# Side-chain changes in a minibinder against a DUF732 protein

Target, a DUF732 domain-containing protein from Streptacidiphilus pinicola (possibly a single domain): MVSSASESADSRFLAQLRAVGAIPQSETQRFSPKESSDAQLLAIGHEACAYLQGHKPADVLGLLQKTGWSTHDSTVVILAAAQPDALCPGQTKAVEAWIHAATGS

Starting binder, 77 residues: MKEELKIYEEIIENGVAIYLLRGGKVDKKTLKKAVEKLAKGLNKELWEIYKNNPEFRKEAEEIFDEAFKFYEEHQKQ

Co-folded model of the target and the binder:
Amino acid sequence: MVSSASESADSRFLAQLRAVGAIPQSETQRFSPKESSDAQLLAIGHEACAYLQGHKPADVLGLLQKTGWSTHDSTVVILAAAQPDALCPGQTKAVEAWIHAATGS
Amino acid sequence: MKEELKIYEEIIENGVAIYLLRGGKVDKKTLKKAVEKLAKGLNKELWEIYKNNPEFRKEAEEIFDEAFKFYEEHQKQ
Repeated sequence: MVSSASESADSRFLAQLRAVGAIPQSETQRFSPKESSDAQLLAIGHEACAYLQGHKPADVLGLLQKTGWSTHDSTVVILAAAQPDALCPGQTKAVEAWIHAATGS
Repeated sequence: MKEELKIYEEIIENGVAIYLLRGGKVDKKTLKKAVEKLAKGLNKELWEIYKNNPEFRKEAEEIFDEAFKFYEEHQKQ
């Protein structure tokens, strides 16, 4: 398979979500292949990136929740999408600041 | 009480997922405090139960301990 920058970013985003989906968890998370296809995960990741261009991360969390994603899943999508090598690396600093404020570290 | 524990478990899972994605090493005390801060910010009623109900807290801490073991295993890989 021939790699491209876009394909590599998509693959890293998907790999991060699938890794979270492998954590022994309650049945509420949607990151396993049985719950969501790659296309569905990429779509919500790009939606998160689009929202981040005009909204603070906490407000994007609320927007994703309105479309039916849990607090857990919405948080993970936002953080994974904004990783330096993923869908929207331009949002990394804003999302890291938000997570630092939410966790205290 | 059983529903509240499921909600707290999701918050624990959220905290573990956050730190796995961010990388770096964090000790058990730091991750537990992060989870507690997340819970306080996300669900005030649940946080009051956690603070005021020792039986709930014991069960939540057992769930956290198992989640931290998973976190440690993935930090070493």

The site comprised a nonpolar patch around target Val20, Ile23, Leu79 and Ile99, bordered by the target's Gln25–Ser26 loop, His72 and C-terminal tail. Binder helix 1 made most of the contacts, supported by helices 2 and 4.

Every structure and binding outcome here came from prediction, not measurement. Each variant was made from, and compared with, the best design so far, called the template. Residues belong to the binder unless assigned to the target.

## Helix 1 and its surroundings

The first variant had asparagine in place of Glu10, which grazed target Ser70 and His72, and tyrosine in place of Arg22, which lay against target Ile99 and hydrogen-bonded to the backbone of target Ser105. What the pair produced was much weaker predicted binding. No reliable pose emerged to explain why.

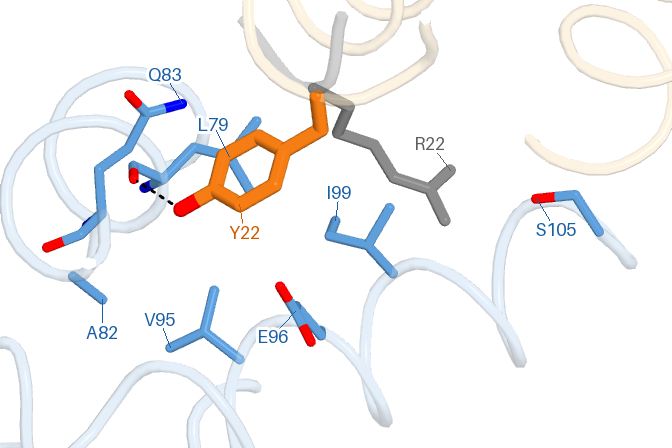
Tyrosine in place of Arg22 near target Glu96, Ile99 and Ser105, with the old side chain gray, the new one orange and target residues blue. Throughout, dashed lines are the polar contacts of just the one model drawn; some don't hold up in repeat predictions, and the text doesn't count them.

Arginine in place of Glu13 came with valine in place of Ile18. Glu13 had touched target Gln25 and hydrogen-bonded to target Ser26, while Ile18 had rested on target Thr75, Leu79 and Ile99. Predicted affinity went sharply down, and the binder could not be placed with confidence. Lost hydrogen bonding or reduced nonpolar packing could have been responsible.

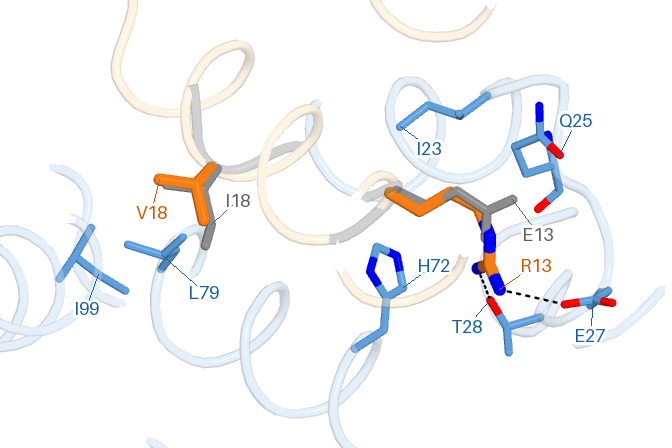
Arginine in place of Glu13 and valine in place of Ile18, near target Gln25, Leu79 and Ile99.

Leucine in place of Glu13 and glutamine in place of Arg22 altered the partners of target Ser26 and Ser105. Against the target, this was a large predicted regression from the template. The pose was uncertain, perhaps because polar contacts at both edges of the site were disturbed together.

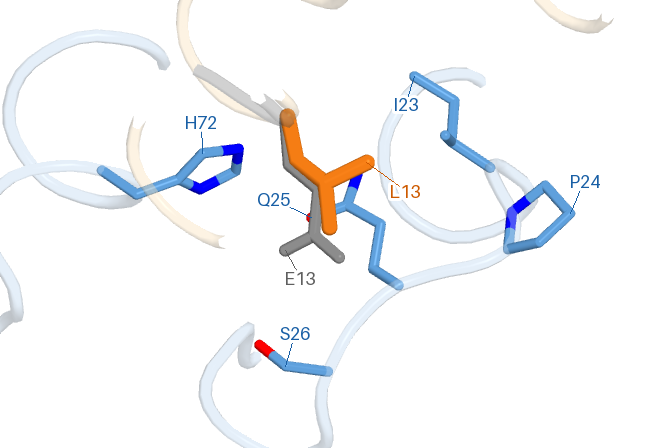
Leucine in place of Glu13, overlaid on the template's pose near target Gln25 and Ser26.

Histidine in place of Ile18 changed a contact with the nonpolar patch, and threonine in place of Tyr19 changed a hydrogen-bond partner of target Thr103 and Ser105. The result was much weaker modelled binding, without a dependable pose. A polar ring may have suited target Leu79 and Ile99 poorly, though its effect was not isolated.

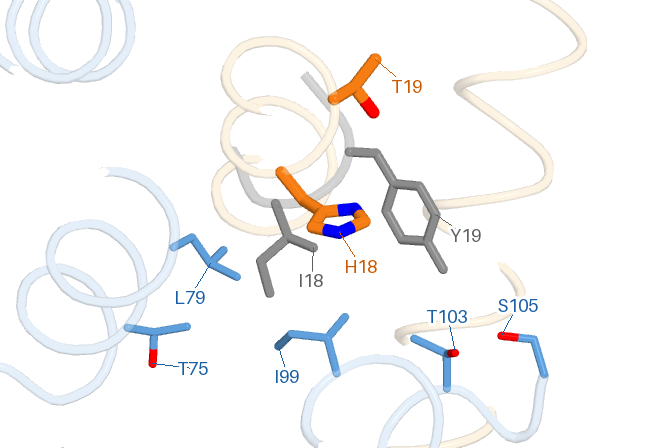
Histidine in place of Ile18 and threonine in place of Tyr19, near target Leu79, Ile99 and Thr103.

Arginine in place of Glu13, beside the target loop, recurred with arginine in place of Ala34, which touched target Thr103 from helix 2. Computed affinity fell steeply, leaving no trustworthy pose. Either long, charged side chain might have been hard to accommodate.

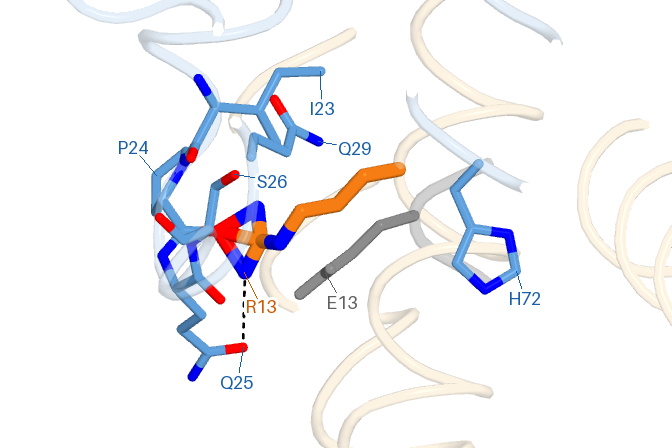
Arginine in place of Glu13, near target Gln25, Ser26 and Gln29.

Aspartate in place of Asn14, a neighbour of target His72, accompanied leucine in place of Arg22, which reached the target's tail. The variant was predicted to fall far behind the template. With its placement unresolved, no contacts could account for the loss.

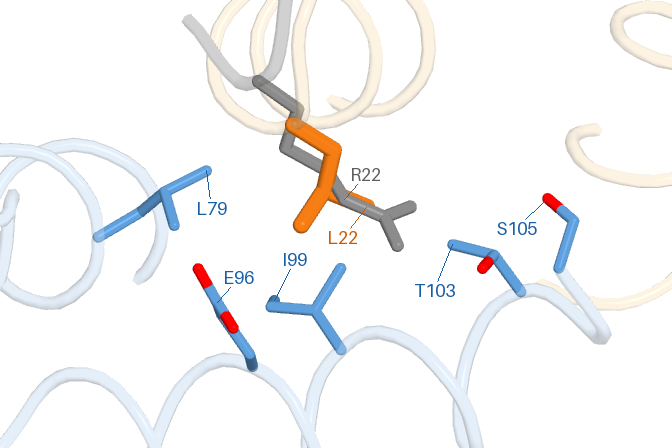
Leucine in place of Arg22, overlaid on the template's pose near target Leu79, Glu96 and Ile99.

Threonine in place of Asn14, again at target His72, was paired with isoleucine in place of Leu21, which sat among target Gln16, Val20, Leu79 and Ala80. What these changes produced was much tighter predicted binding, and the variant became the template. Thr14 hydrogen-bonded to target His72 through backbone and side chain and touched target Thr75. Ile21 kept the leucine's partners and added target Gln83, while Tyr19 lost target Thr103. Better polar pairing, a closer nonpolar fit or both could explain the gain.

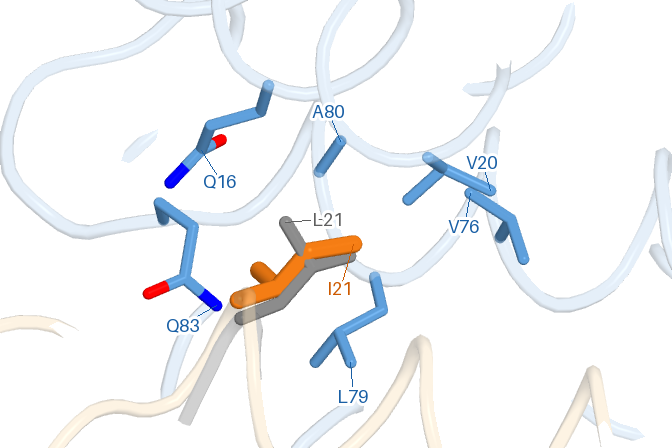
Isoleucine in place of Leu21, among target Gln16, Val20, Leu79 and Gln83.

Histidine in place of Glu13 came with isoleucine in place of Leu20. Glu13 had met target Gln25 and the backbone of target Ser26, and Leu20 had met target Ile23. Predicted affinity went up, and both changes were carried forward. His13 gave up the hydrogen bond and lay against target Ile23 and Ser26, while Ile20 stayed on target Ile23, suggesting improved packing around that residue.

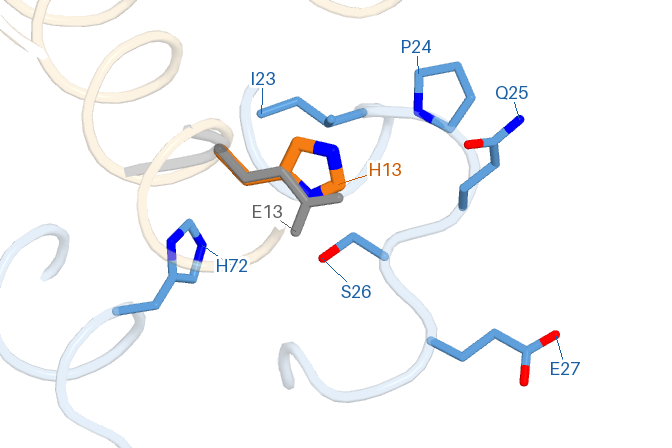
Histidine in place of Glu13, near target Ile23, Gln25 and Ser26.

## The rim and the flanking helices

In this template, Arg22 formed a salt bridge with target Glu96 and still bonded to target Ser105, and Leu42 touched target Thr71. Glutamate in place of Arg22 with phenylalanine in place of Leu42 gave no clear predicted change from the template. Glu22 touched target Leu79 and hydrogen-bonded to target His100, possibly offsetting the like charge of target Glu96 and the loss of Tyr19's bond to target Ser105. Phe42 remained on target Thr71.

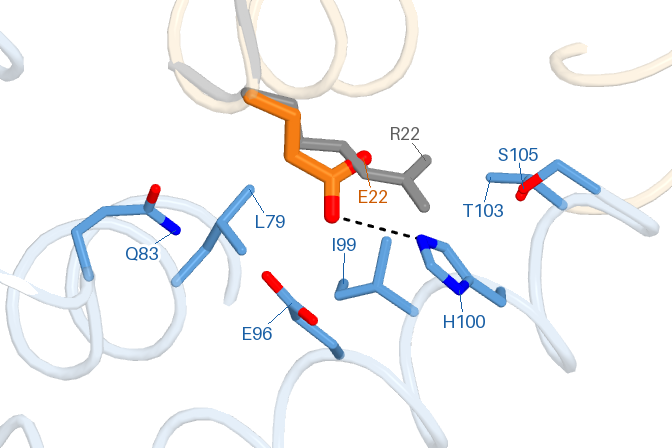
Glutamate in place of Arg22, near target Leu79, Glu96 and His100.

Glutamine in place of Leu42, at target Thr71, was combined with tyrosine in place of His74, which only brushed target Ala19. The pair yielded tighter predicted binding and entered the template. Gln42 kept the contact with target Thr71, and Tyr74 settled against target Ala19. The larger ring may have closed a gap, although glutamine could also have suited the polar rim.

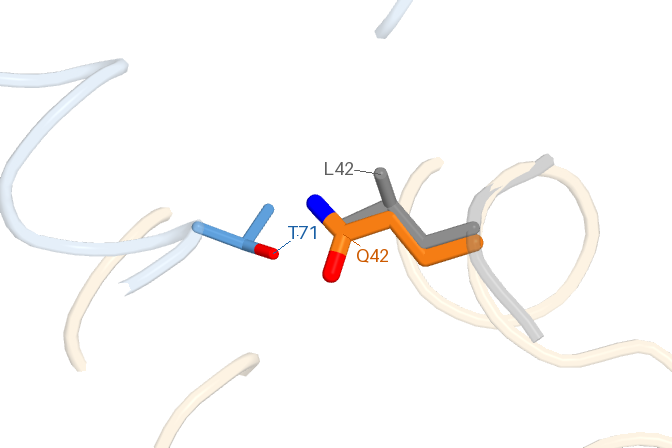
Glutamine in place of Leu42, beside target Thr71.

Lysine in place of Ile7, which had no stable target contact, came with leucine in place of Arg22, the partner of target Glu96 and Ser105. Computed affinity was essentially flat, and the template was kept. Leu22 leaned on target Leu79 and Glu96, while Tyr19, Ile21 and Lys37 lost target Ser105, Val76 and Ala102, respectively. The new packing may have balanced these losses and that of the salt bridge.

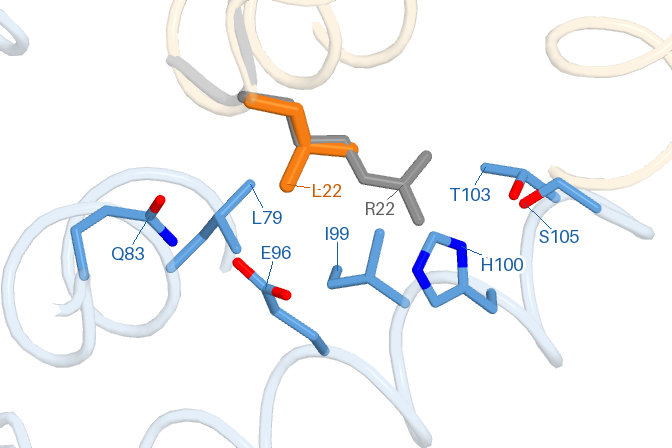
Leucine in place of Arg22, near target Leu79, Glu96 and Ser105.

Lysine in place of Glu10 was tried with tryptophan in place of Lys37. Glu10 had rested on target His72, and Lys37 had run along target Ala102, Thr103 and Gly104. The prediction was a large regression from the template, with no reliable pose. Charge reversal and a bulky ring against the target's tail were both plausible causes.

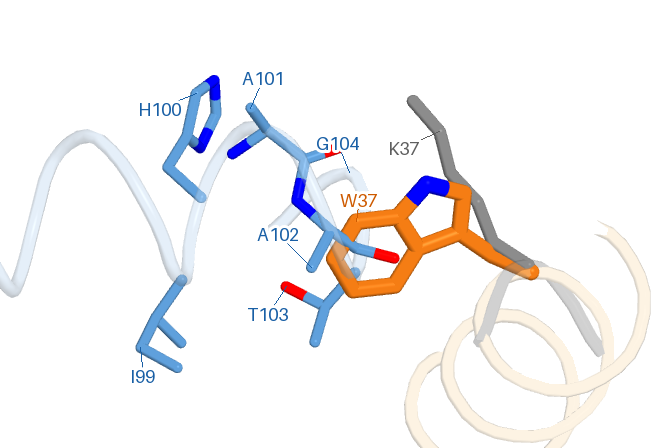
Tryptophan in place of Lys37, overlaid on the template's pose near target Ala102, Thr103 and Gly104.

Leucine in place of the salt-bridging Arg22 returned with serine in place of Asp27, a loop residue without lasting target contact. What they produced was largely unaltered predicted binding, and neither was retained. Leu22 again met target Leu79 and Glu96, suggesting that this template could do without the salt bridge.

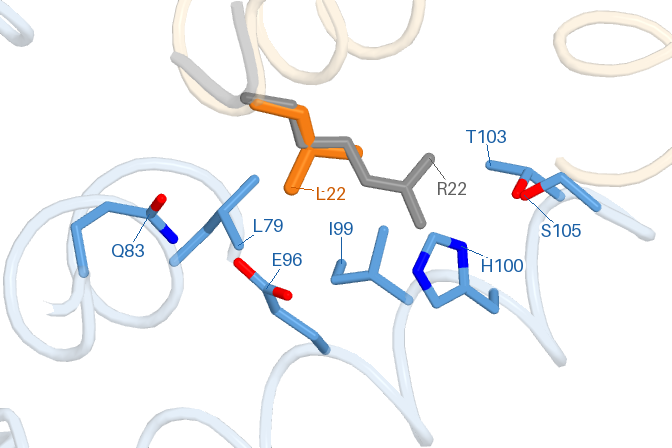
Leucine in place of Arg22, near target Leu79, Gln83 and Glu96.

Alanine was put in place of both His13, which touched target Ile23 and Ser26, and Gly15, which had no consistent target partner. Modelled affinity stayed about level, so the template stood. Ala13 touched target Gln25 and Ser26, Glu9 reached target Gln25, and Arg22 met target Ile99, while Glu10 neared the like-charged target Asp73. The histidine ring therefore appeared dispensable.

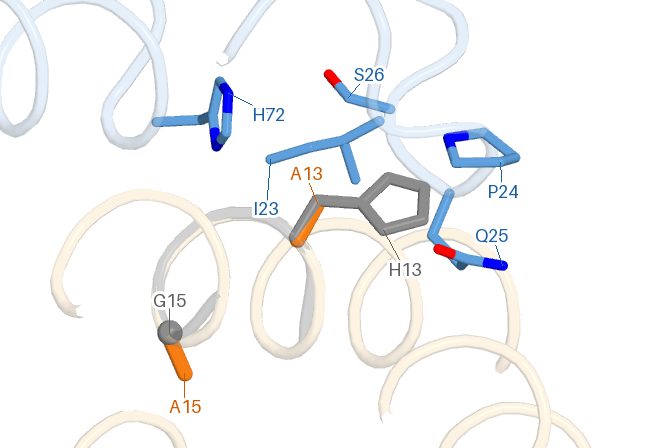
Alanine in place of His13 and Gly15, with target Ile23, Gln25 and Ser26.

Aspartate in place of Asn43, a loop residue with no regular target contact, accompanied leucine in place of Arg22, the partner of target Glu96. The variant showed no real predicted change from the template and was set aside. Leu22 once more rested on target Leu79 and Glu96, consistent with packing standing in for charge pairing.

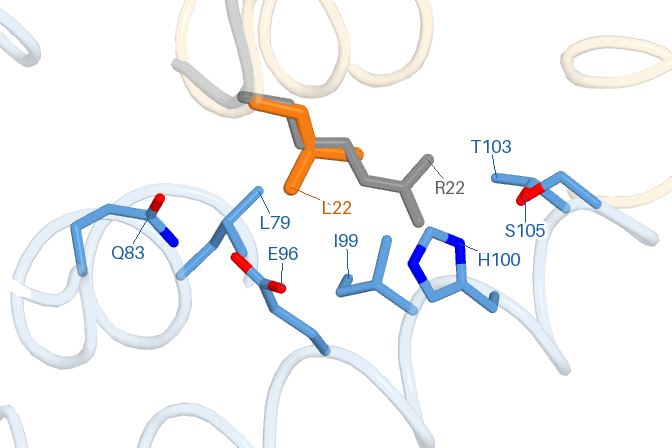
Leucine in place of Arg22, near target Leu79, Glu96 and Ile99.

Leucine in place of Lys6 and alanine in place of Glu66 removed charges that made no persistent target contact. Predicted binding was about the same, and neither change was kept. The new residues also stayed off the target, which probably explained the result.

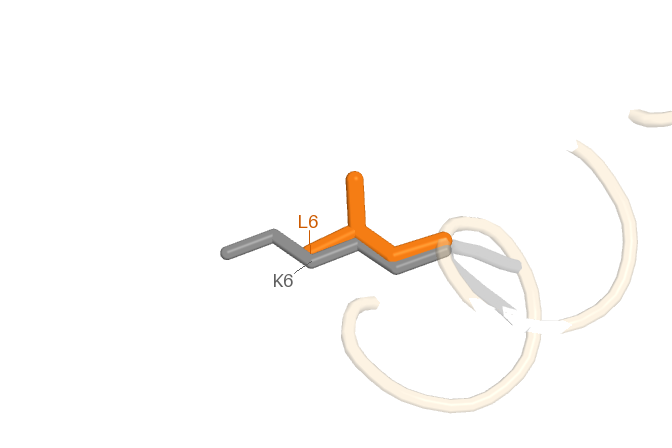
Leucine in place of Lys6, with no target residue close enough to be drawn.

## The nonpolar patch and its borders

Leucine in place of Ala17, which faced target Val20, came with glutamate in place of Lys37, which lined the target's tail. Predicted affinity dropped sharply, and the pose was indeterminate. Leucine may have crowded a close approach between helices, or glutamate may have been unsuited to the target's C-terminal end.

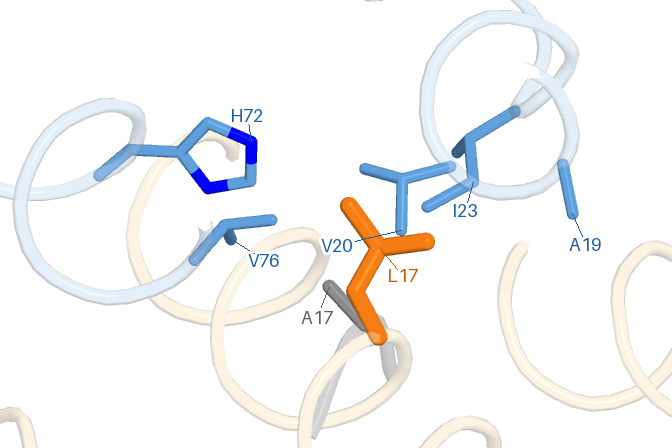
Leucine in place of Ala17, overlaid on the template's pose near target Val20, Ile23 and Val76.

Phenylalanine in place of Ile21 was paired with alanine in place of Leu38. Ile21 had nestled among target Gln16, Val20, Val76, Leu79, Ala80 and Gln83, and Leu38 had covered target Ala102 and Thr103. This was a large computed regression from the template. The binder shifted: Phe21 lacked contact with target Val20 and Val76, Ala38 only skimmed the tail, and Thr14 lost its backbone bond to target His72. New contacts, including Thr14 with target Trp98, apparently did not compensate. Excess bulk at position 21, too little at 38 or both may have displaced the binder.

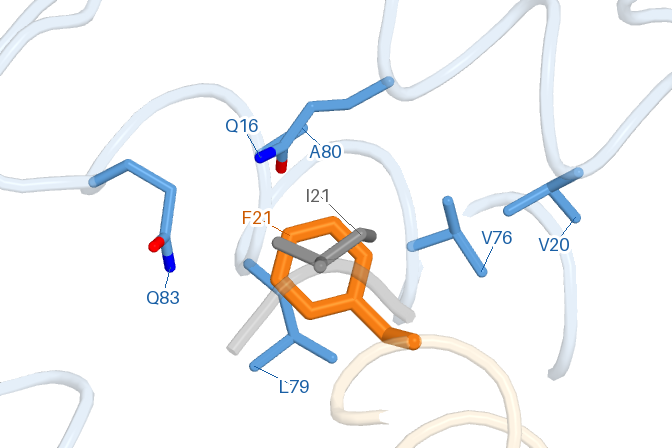
Phenylalanine in place of Ile21, near target Val20, Val76 and Leu79.

Glutamine in place of His13, at target Ile23 and Ser26, came with tyrosine in place of Phe70, which covered target Ala22, Ile23 and Pro24. What resulted was nearly unaltered predicted binding, and the template remained. Gln13 touched target Gln25, and Tyr70 kept target Ile23 and Pro24, suggesting that either aromatic ring could serve.

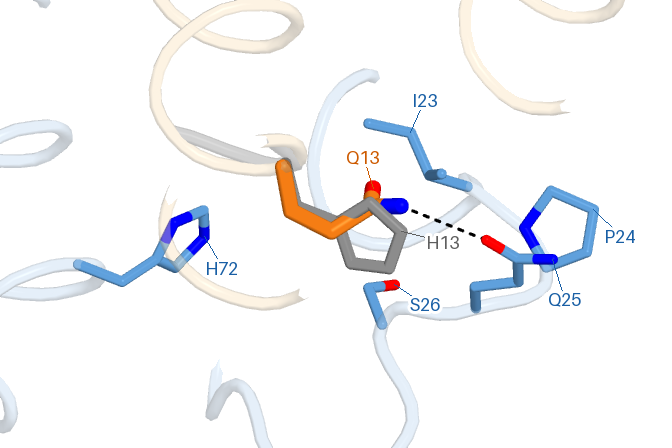
Glutamine in place of His13, near target Ile23, Gln25 and Ser26.

## The whole interface

The best design carried His13, Thr14, Ile20, Ile21, Gln42 and Tyr74. Its interface was modelled with confidence, and its predicted binding was far better than that of the starting binder.

Final sequence: MKEELKIYEEIIHTGVAIYIIRGGKVDKKTLKKAVEKLAKGQNKELWEIYKNNPEFRKEAEEIFDEAFKFYEEYQKQ

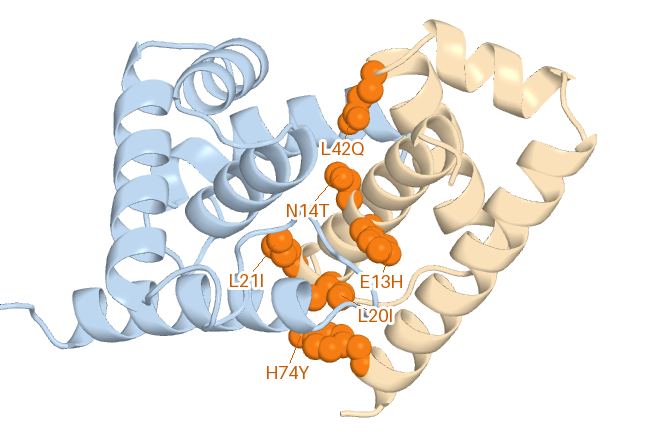
The final complex, with the target pale blue, the binder pale orange and side chains that differ from the start as orange spheres.

The predictions favored an interface carried by helix 1, with threonine at 14 hydrogen-bonding to target His72, a small alanine at 17 against target Val20, and isoleucines at 18, 20 and 21 covering the nonpolar patch. In support, Ala34, Lys37 and Leu38 lined the target's tail, Gln42 met target Thr71, and aromatic rings at 70 and 74 covered target Pro24 and Ala19. In the later templates, position 13 accepted histidine, alanine or glutamine, and position 22 accepted arginine, leucine or glutamate.

Because all changes came in pairs, the features to avoid remained inferences. The predictions disfavored variants with added bulk at 17, 21 or 34, smaller or polar residues at 18, a trimmed side chain at 38, arginine or leucine at 13, aspartate at 14, or the tested replacements of Glu10, Tyr19 and Lys37.